A nanobody on the MESH1 surface: edits and their predicted effects

The target is MESH1, guanosine-3',5'-bis(diphosphate) 3'-pyrophosphohydrolase, a metazoan enzyme named for removing pyrophosphate from the nucleotide ppGpp. The site combines helical residues (Y32, K97, Q98, K101, N126, L130, R142, E145, Y146, W149) with loops around Q22 to K25, S29, D66, K93 to P96 and P135 to N139. It is rich in basic side chains, with acidic D66 and E145 among them and apolar or aromatic surface close by.

The binder is a nanobody. Both chains are numbered sequentially from their first residue, not by an antibody scheme. Every structure and every binding effect described here is computed; none has been measured.

Target sequence: MDSDAALLLEAADFAAFKHRDQRRKDTNSTPYINHPIGVARILSHEGGVTDIKVLQAALLHDTVEDTDTTLEELEAKFGEAVAGIVREVTDDKSLPKQERKRLQVEHAPHCSPQAKLVKLADKLYNLRDLNRCTPVGWNTERVQEYFVWASEVVKGLKGTNSALEGKLEDLFREAFNSDGKATRLYC

Starting nanobody: EVQLQESGGGLVQAGGSLRLSCAASGRTFSTLYMGWFRQAPGKEREFVAEINWGGDSTYYADSVKGRFTISRDNAKNTVYLQMNSLKPEDTAVYYCAADREGSLSVLYWGQGTQVTVSS

Modelled complex:
């Protein structure tokens, strides 16, 4: 049976297996799977997104970039539409970091509405994480650079989802109007 | 997939030195940030040191700065942690870790190697 609940669980199960040995850079070494689940939850619970293909793509969005998963494997298991969205949000790992970051900014306005939704939720999740807890091995300057870069990417995503964009705008306003007096909590 | 294997742990007296090695399998090693974390019994795993894939940028936890040096040899797919002036509070399991540059996650962990510093 291809209920939305079953489709969601199929994607979550696949992603949980693929990310099983990976951890976030927080002080608790949180299992990586919390990130794609959190991104999908932001879309559904804060963005009002009900499109199952977008929610599945959110659950799967880092599998090609961060595991041995291929786009062909995703297409075979989840179909062309889901694999296409994941392709649009996957960086070319053969390129240097600065080029990959520049291309995310350049390509943001040109990706599909579905990919834009996933990108908005991904940035919102990560910026909230940065606000709560500096990643292990990062300094304040690196966190600030991430916020600046993320704001440039999000500019290209405008017109996609007002609820998520509003939340991102609030985060950017707070970050850029602070004179370096942001308070962080250990997580 | 990348597999990480630590070696060089052991028992050492306070004030002594120890060199940890982490051998990696996989061609993608040369595009990864490499680092060391440690975990004492009953405590959270904590960051020790990190080095970018090119070897020209390093970061250290304040507790080890000036005593520990991270380095890498991309031809051998190996990262090192030179630990000098060891203290009993450095006693922990040391884990090699790898992530892609700019990642908010650690993608791969080693199995860990025990370092015990006696007083």
């Amino acid at each position: 049976m291809d209920s939305d609940a079953a489709l969601l669980l199929e994607a979550a199960d696949f992603a949980a297996f693929k990310h099983r040995d990976q951890r976030r850079k927080d002080t608790n070494s949180t299992p990586y799977i919390n990130h794609p689940i959190g991104v999908a939850r932001i879309l559904s619970h804060e963005g009002g997104v009900t499109d199952i293909k977008v929610l599945q793509a959110a659950l799967l969005h880092d599998t090609v970039e961060d595991t041995d998963t291929t786009l062909e494997e995703l297409e075979a298991k989840f179909g062309e539409a889901v694999a296409g969205i994941v392709r649009e949000v996957t960086d070319d790992k053969s390129l240097p970091k600065q080029e990959r970051k520049r291309l995310q900014v350049e390509h943001a306005p040109h990706c599909s509405p579905q990919a834009k939704l996933v990108k908005l939720a991904d940035k919102l999740y990560n910026l909230r994480d940065l606000n709560r807890c500096t990643p292990v091995g990062w300094n304040t300057e690196r966190v600030q650079e991430y916020f600046v870069w993320a704001s440039e990417v999000v500019k290209g995503l405008k017109g996609t989802n007002s609820a998520l964009e509003g939340k991102l705008e609030d985060l950017f306003r707070e970050a850029f109007n602070s004179d370096g007096k942001a308070t962080r909590l250990y997580c | 997939e990348v597999q990480l294997q630590e070696s060089g742990g052991g028992l050492v007296q306070a004030g002594g030195s120890l060199r940890l090695s982490c051998a990696a399998s996989g061609r993608t090693f040369s595009t990864l940030y490499m680092g060391w974390f440690r975990q004492a019994p009953g405590k959270e795993r904590e960051f020790v040191a990190e080095i970018n894939w090119g070897g020209d940028s390093t970061y250290y936890a304040d507790s080890v700065k000036g005593r520990f040096t991270i380095s890498r040899d991309n031809a051998k797919n190996t990262v090192y942690l030179q630990m000098n002036s060891l203290k009993p509070e450095d006693t922990a399991v040391y884990y090699c870790a790898a992530d892609r540059e700019g990642s908010l996650s650690v993608l791969y962990w080693g199995q860990g190697t025990q370092v015990t510093v006696s007083s």

In the starting model, the binder's E50 (CDR2) and D99 (CDR3) form salt bridges with target K25, while L104 (CDR3) packs among N126, L130, P135 and W138. Each variant below is built on the working design, the best one so far.

1. The first variant carries R100N, S105D and V106N, all in CDR3. Its engagement of the target is predicted to wane, so the starting design stands. There, R100 forms salt bridges with target E65 and D66, S105 packs on Y32, and V106 makes a backbone-to-backbone hydrogen bond with R23. The model finds no reliable placement for the three replacements. Asparagine has no charge to offer the two acids, which may contribute, but the edits came together and share the result.

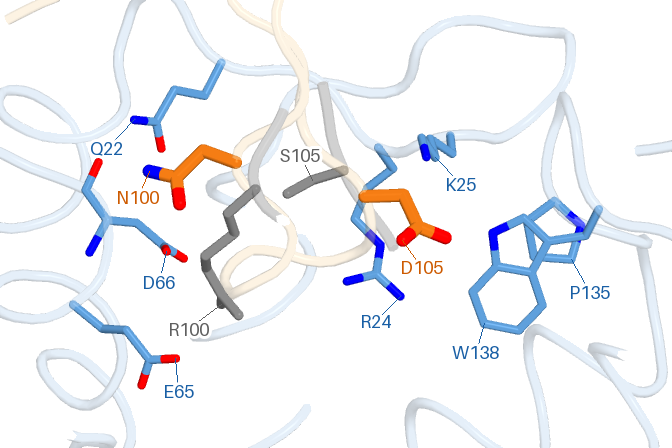
R100N and S105D in orange over the old side chains in gray, laid onto the earlier design's pose, with target residues including E65, D66 and Y32's neighbor R24 in blue. The close-ups each come from a single predicted structure, whose polar contacts are dashed; a bond that most other predictions lack is treated as absent in the text.

2. The next variant combines S103W, L104E and V106R, again in CDR3. It is a drop: the model expects it to bind worse than the working design. S103 only grazes target K25 and W138, whereas L104 sits against N126, L130, P135 and W138 and pairs with K25 through the backbone. V106 still has its backbone link to R23. None of the new side chains is placed with confidence. A plausible reason is that glutamate brings a charge into the largely apolar surroundings of L104, though the trial cannot separate the three edits.

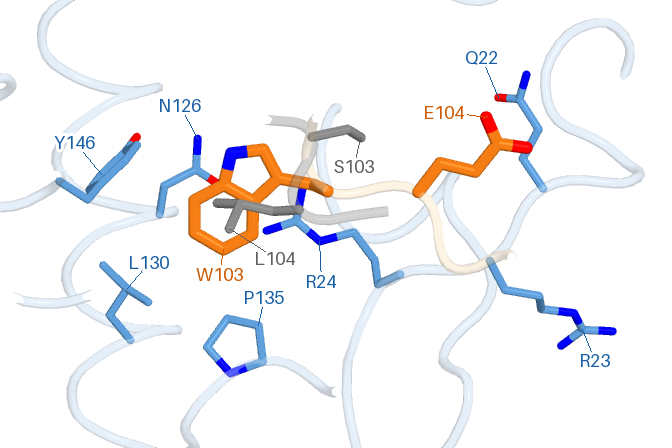
Close-up of S103W and L104E with target residues including N126, L130, P135 and Y146.

3. Y59S is a single edit in CDR2. Set against the working design, it outperforms it by a wide margin in the predictions, and it is carried forward. Y59 had little more than a glancing approach to target G137 and N139. S59 packs on G137 and its side chain hydrogen-bonds to that residue's backbone. Elsewhere, S105 gains a hydrogen bond to R24, L107 a backbone one to Q22, and W109 one to the backbone of D21. The smaller side chain probably lets the binder settle closer here.

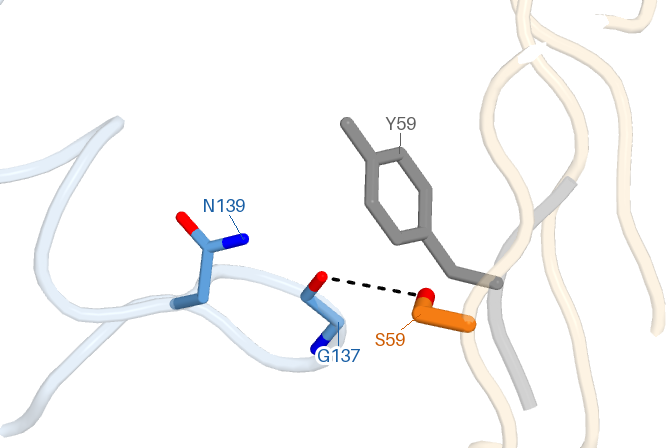
Close-up of Y59S with target residues G137 and N139.

4. R100Q, G102I and V106Q change CDR3 together. The outcome logged for this variant is a binder likely much looser than the working design, which stays as it was. In that design R100 forms a salt bridge with target D66 and packs on E65 and the target's own R100. G102 lies near K97, W138 and R142, and V106 holds R23 through the backbone and packs on K25. The variant has no dependable pose to compare. Glutamine gives up the charge that answers D66, a possible factor among three.

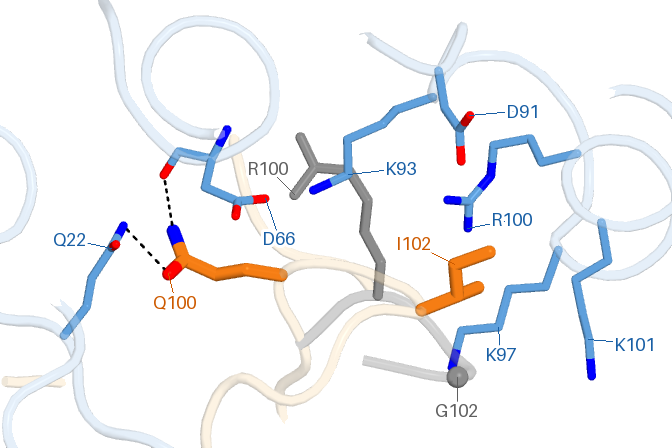
Close-up of R100Q and G102I with target residues including D66, K97 and the target's R100.

5. E50R and S59Y alter CDR2, and L107N alters CDR3. This variant of the binder loses a great deal of predicted affinity and is set aside. E50 forms salt bridges with target K25 and R142, S59 holds G137, and L107 packs on Q22, Y32 and D66 while its backbone hydrogen-bonds to Q22. No replacement is confidently positioned. Arginine at position 50 would face two basic residues with like charge, which likely hurts, although the return of tyrosine at 59 and the loss of leucine at 107 may also matter.

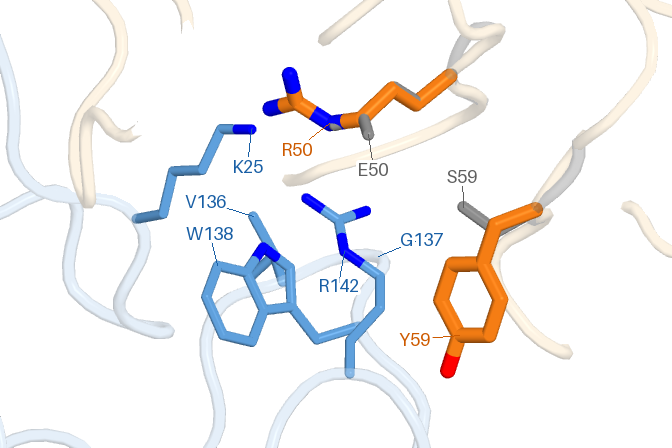
Close-up of E50R and S59Y, laid onto the earlier design's pose, with target residues including K25, G137 and R142.

6. S105R is a lone edit in CDR3. Evaluated by itself, it gives a binder predicted to bind far more weakly than the working design, so serine stays. S105 packs on target Y32 and its side chain hydrogen-bonds to R24. The model offers no trustworthy position for the arginine. The loss belongs to this edit in this background, but the contacts do not explain it.

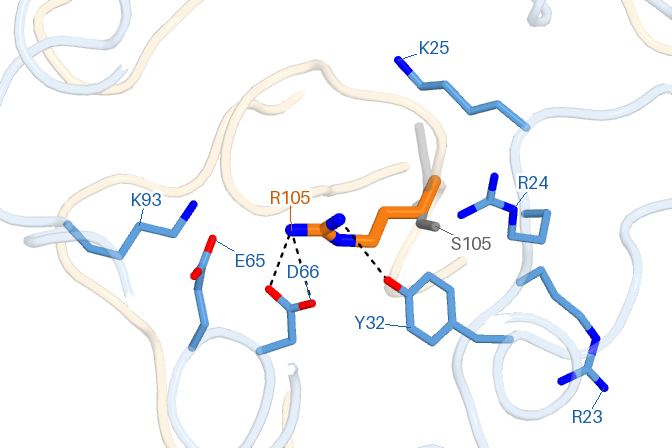
Close-up of S105R with target residues including R24, Y32 and D66.

7. E101K, G102F and L104F rebuild the middle of CDR3. Engagement of the target is predicted to intensify, and all three edits are carried forward. E101 had packed on target K97; K101 instead forms a salt bridge with E145 and a backbone hydrogen bond to R142. G102 made only marginal contact, while F102 packs on K101, E145, Y146 and W149. F104 keeps leucine's contacts, including the backbone pairing with K25, and adds R24 and L130. D99 also gains a salt bridge with R142, though S105 loses its hydrogen bond to R24 and V106 its backbone link to R23. The larger aromatic rings probably cover more of this surface, but the credit is shared.

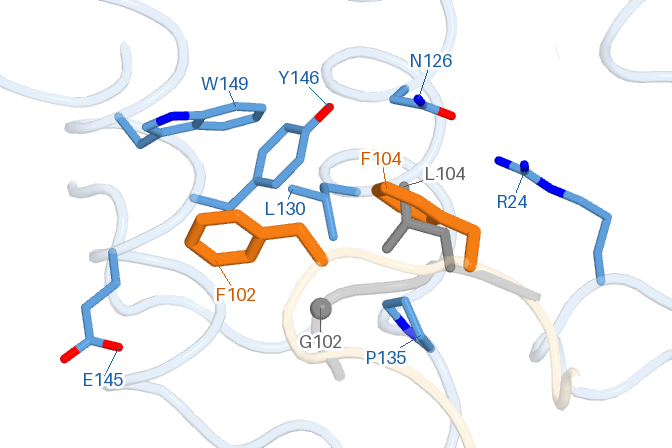
Close-up of L104F and G102F with target residues including L130, W138's neighbor P135, Y146 and W149.

8. T31D in CDR1 joins R100Y and S105R in CDR3. This one is a keeper: it is predicted to bind the target better, and it becomes the working design. D31 merely skirts target K97 and Q98. R100 had by now shifted close to K93 and the target's R100, both of like charge; Y100 packs on K97 and keeps the backbone hydrogen bond to R142. R105 packs on Q22, Y32 and D66 and forms a salt bridge with D66. S59 loses its hydrogen bond to G137 but still packs there. Relief of like charge at position 100 may help. Arginine at 105, unfavorable in variant 6, is now tolerated in a changed loop, and its own share is unknown.

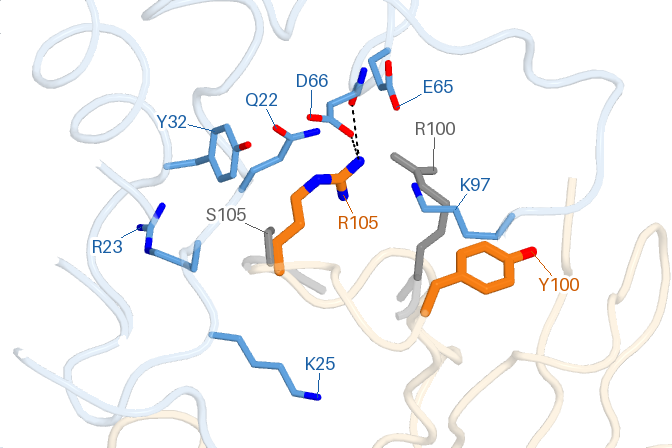
Close-up of S105R and R100Y with target residues including Y32, D66 and K97.

9. S59Y, K101R and R105H span CDR2 and CDR3. Against the working design this set underperforms badly in the predictions, and it is dropped. Y59 still packs on target G137. R101 keeps the salt bridge with E145 and the backbone bond to R142, but stops packing on R142 and comes near K97, a like charge. H105 still touches Y32 and D66 but loses arginine's salt bridge and hydrogen bond to D66. That lost pairing is a reasonable suspect, not an isolated cause.

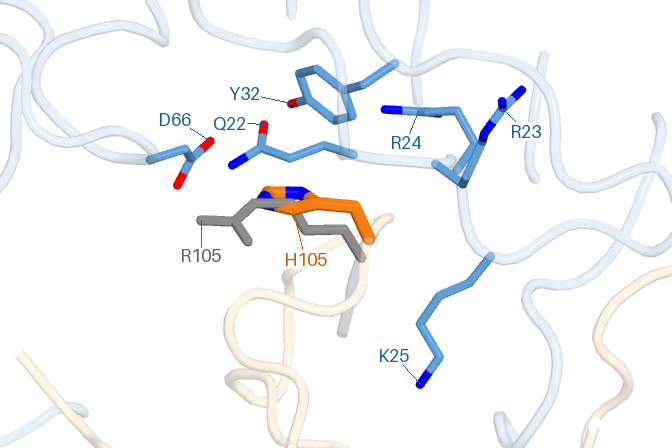
Close-up of R105H with target residues including Q22, Y32 and D66.

10. D99W is a single CDR3 edit. The logged outcome is a binder likely looser than the working design, so aspartate remains. D99 packs on target K25 and forms salt bridges with K25 and R142; W99 keeps only the packing. The backbone hydrogen bonds from Y100 and K101 to R142 also disappear, as does the one between S57 and N139. New contacts, such as F102 on W138, do not make up for this. Tryptophan has no negative charge for the two basic residues, the likely source of the loss.

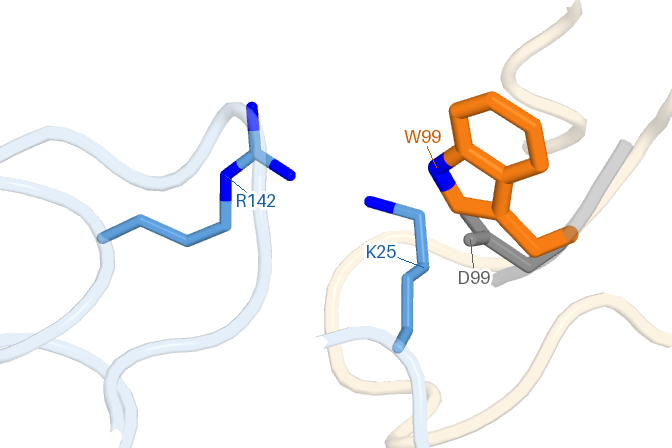
Close-up of D99W with target residues K25 and R142.

11. Y33E in CDR1 is combined with Y100E and L107H in CDR3. The variant loses predicted affinity, and the working design is retained. Yet E33 still packs on target R142 and adds a salt bridge to it, while E100 still packs on K97 and gains a salt bridge with the target's R100. H107 stays at the margin, near D66 and K93. The contacts therefore do not account for the decline; added salt bridges are no guarantee of better binding.

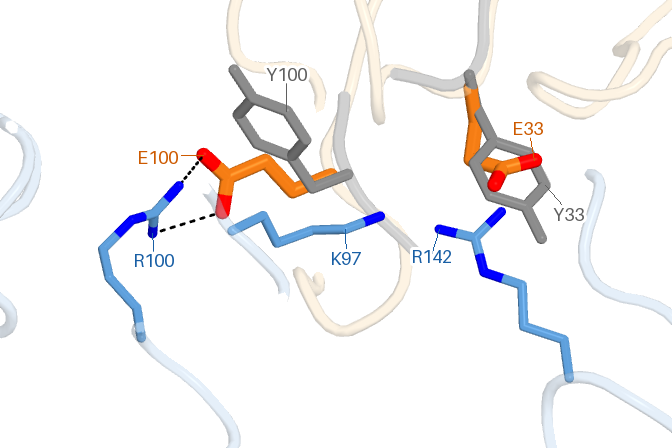
Close-up of Y100E and Y33E with target residues K97, R100 and R142.

12. D31K in CDR1 accompanies F104V and R105S in CDR3. Evaluated together, they give a binder predicted to bind much more weakly than the working design, and none is kept. D31 lies near target K97 and Q98, F104 packs across R24, N126, L130, P135, W138 and Y146, and R105 pairs with D66. The model cannot place the new side chains reliably. Valine is much smaller than phenylalanine and probably leaves part of that surface uncovered, but the other two edits may contribute.

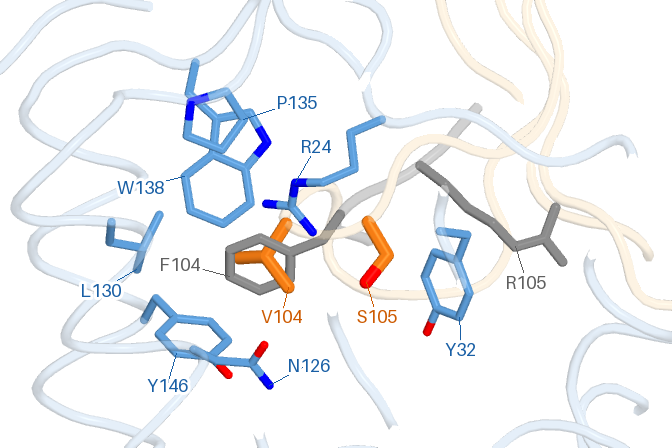
Close-up of F104V and R105S with target residues including Y32, L130, W138 and Y146.

13. R105D tests one CDR3 position alone. Engagement of the target is predicted to wane, and arginine stays. R105 forms a salt bridge with target D66 and packs on Q22, Y32 and D66. D105 retains the contact with Q22 and Y32, and hydrogen-bonds to Q22, but now lies close to D66 with the same charge. Replacing attraction with repulsion is the likely reason.

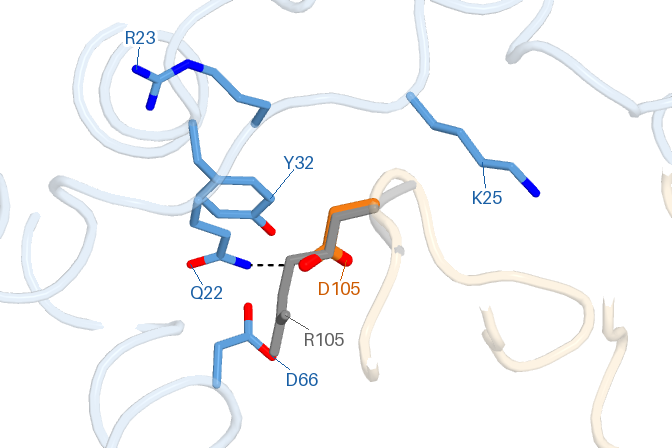
Close-up of R105D with target residues including Q22, Y32 and D66.

14. Y100N, S103T and F104L all fall in CDR3. This is a drop, with binding predicted to be far worse than the working design's. Y100 packs on target K97, S103 just brushes K97 and W138, and F104 spans the surface from R24 to Y146. The variant yields no pose firm enough to read. Asparagine lacks the aromatic ring that rests on K97, which may matter. Leucine at 104 served in earlier working designs, so it cannot simply be blamed.

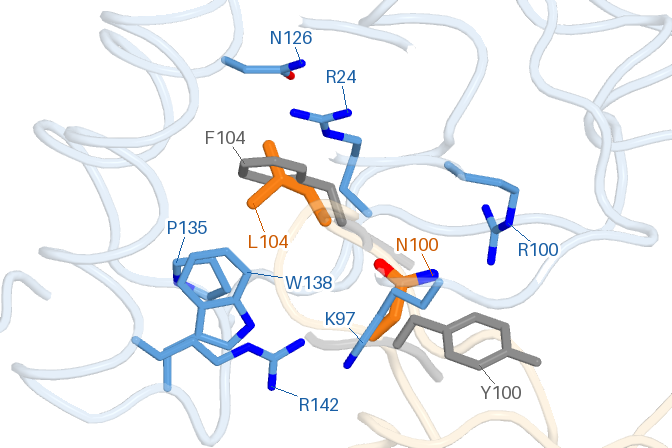
Close-up of F104L and Y100N with target residues including K97, N126, P135 and W138.

15. F104G isolates the central CDR3 position. Measured against the working design, it falls far short in the predictions, and phenylalanine stays. F104 packs on target R24, N126, L130, P135, W138 and Y146 and pairs with K25 through the backbone. With glycine, the model no longer gives a dependable pose. Glycine has no side chain to cover that surface, and because nothing else changed, the loss can be assigned to this edit.

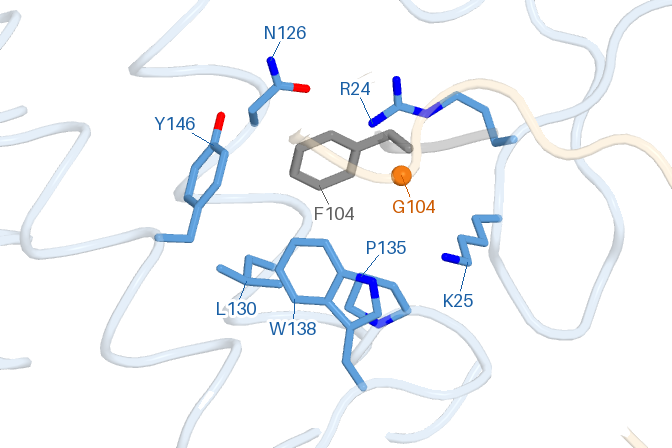
Close-up of F104G with target residues including N126, L130, W138 and Y146.

16. R27T in CDR1 is paired with D99N and Y100W in CDR3. The logged outcome is a binder likely on par with the working design, which is left unchanged. R27 hydrogen-bonds to the backbone of target K93, and T27 finds no stable partner. N99 still packs on K25 and hydrogen-bonds to R142, but without the salt bridges. W100 keeps the packing on K97 and the backbone bond to R142. The retained aromatic contact may help explain the tie, though small effects could also be canceling.

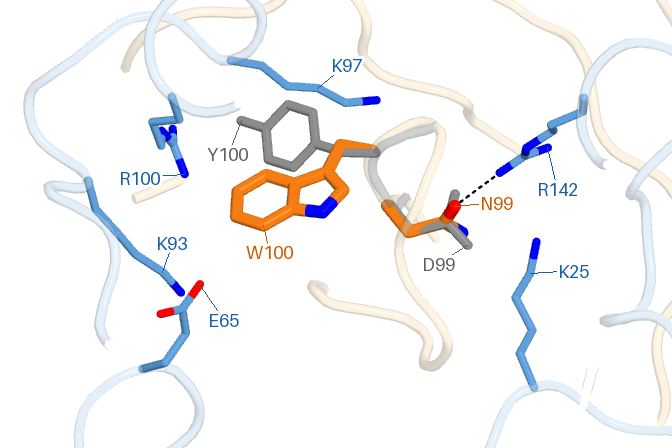
Close-up of Y100W and D99N with target residues including K25, K97 and R142.

17. Y33F in CDR1 joins D99K and F104M in CDR3. This variant of the binder loses much of its predicted affinity and is not adopted. Y33 packs on target R142, D99 forms salt bridges with K25 and R142, and F104 fills its usual place. No new side chain is reliably positioned. Lysine at 99 would set like charge against K25 and R142, a probable contributor, though the change at 104 may weigh as well.

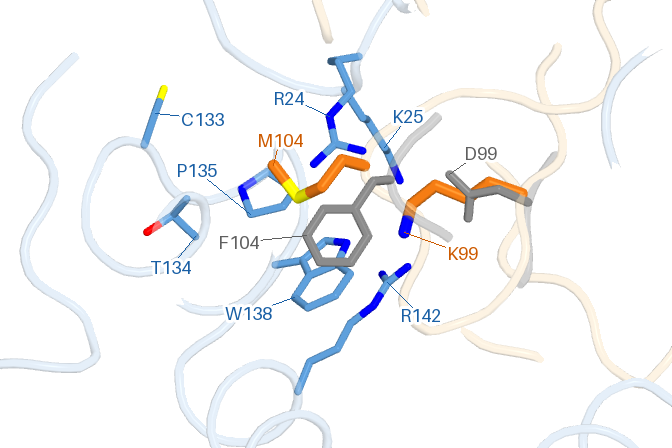
Close-up of F104M and D99K, laid onto the earlier design's pose, with target residues including K25, P135, W138 and R142.

The best design overall is the one reached in variant 8. It differs from the start by T31D, Y59S, R100Y, E101K, G102F, L104F and S105R. It is predicted to bind far better than the starting nanobody, through an interface modeled with confidence.

Final nanobody: EVQLQESGGGLVQAGGSLRLSCAASGRTFSDLYMGWFRQAPGKEREFVAEINWGGDSTSYADSVKGRFTISRDNAKNTVYLQMNSLKPEDTAVYYCAADYKFSFRVLYWGQGTQVTVSS

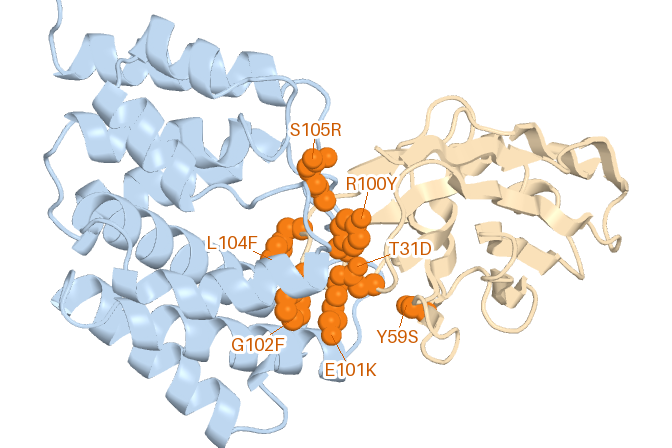
The whole final complex, target in pale blue and binder in pale orange, with the side chains that differ from the start as orange spheres.

What this target wants, as far as the predictions go, is a CDR3 that matches its mixed surface. Position 104 is the anchor: they favor a large aromatic against N126, L130, P135, W138 and Y146, and glycine there is clearly costly. Leucine can serve, while glutamate, valine and methionine appeared only in losing combinations. Phenylalanine at 102 suits the neighboring patch of Y146 and W149, though it was never tested alone.

Charge should complement the target. Position 99 favors a compact polar side chain facing K25 and R142, ideally aspartate; asparagine was tolerated in one combination, tryptophan alone was worse, and lysine came with a large loss. E50 answers the same two basic residues. Lysine at 101 pairs with E145. Arginine at 105 pairs with D66 in the final loop, where aspartate is unfavorable, but the same arginine failed in the earlier loop, so its value depends on context.

Position 100 favors tyrosine or tryptophan over K97, and position 59 favors a small residue beside G137. The things to avoid are like charges near K25, R142 or D66, bulk at 59, and the assumption that one more salt bridge must improve binding.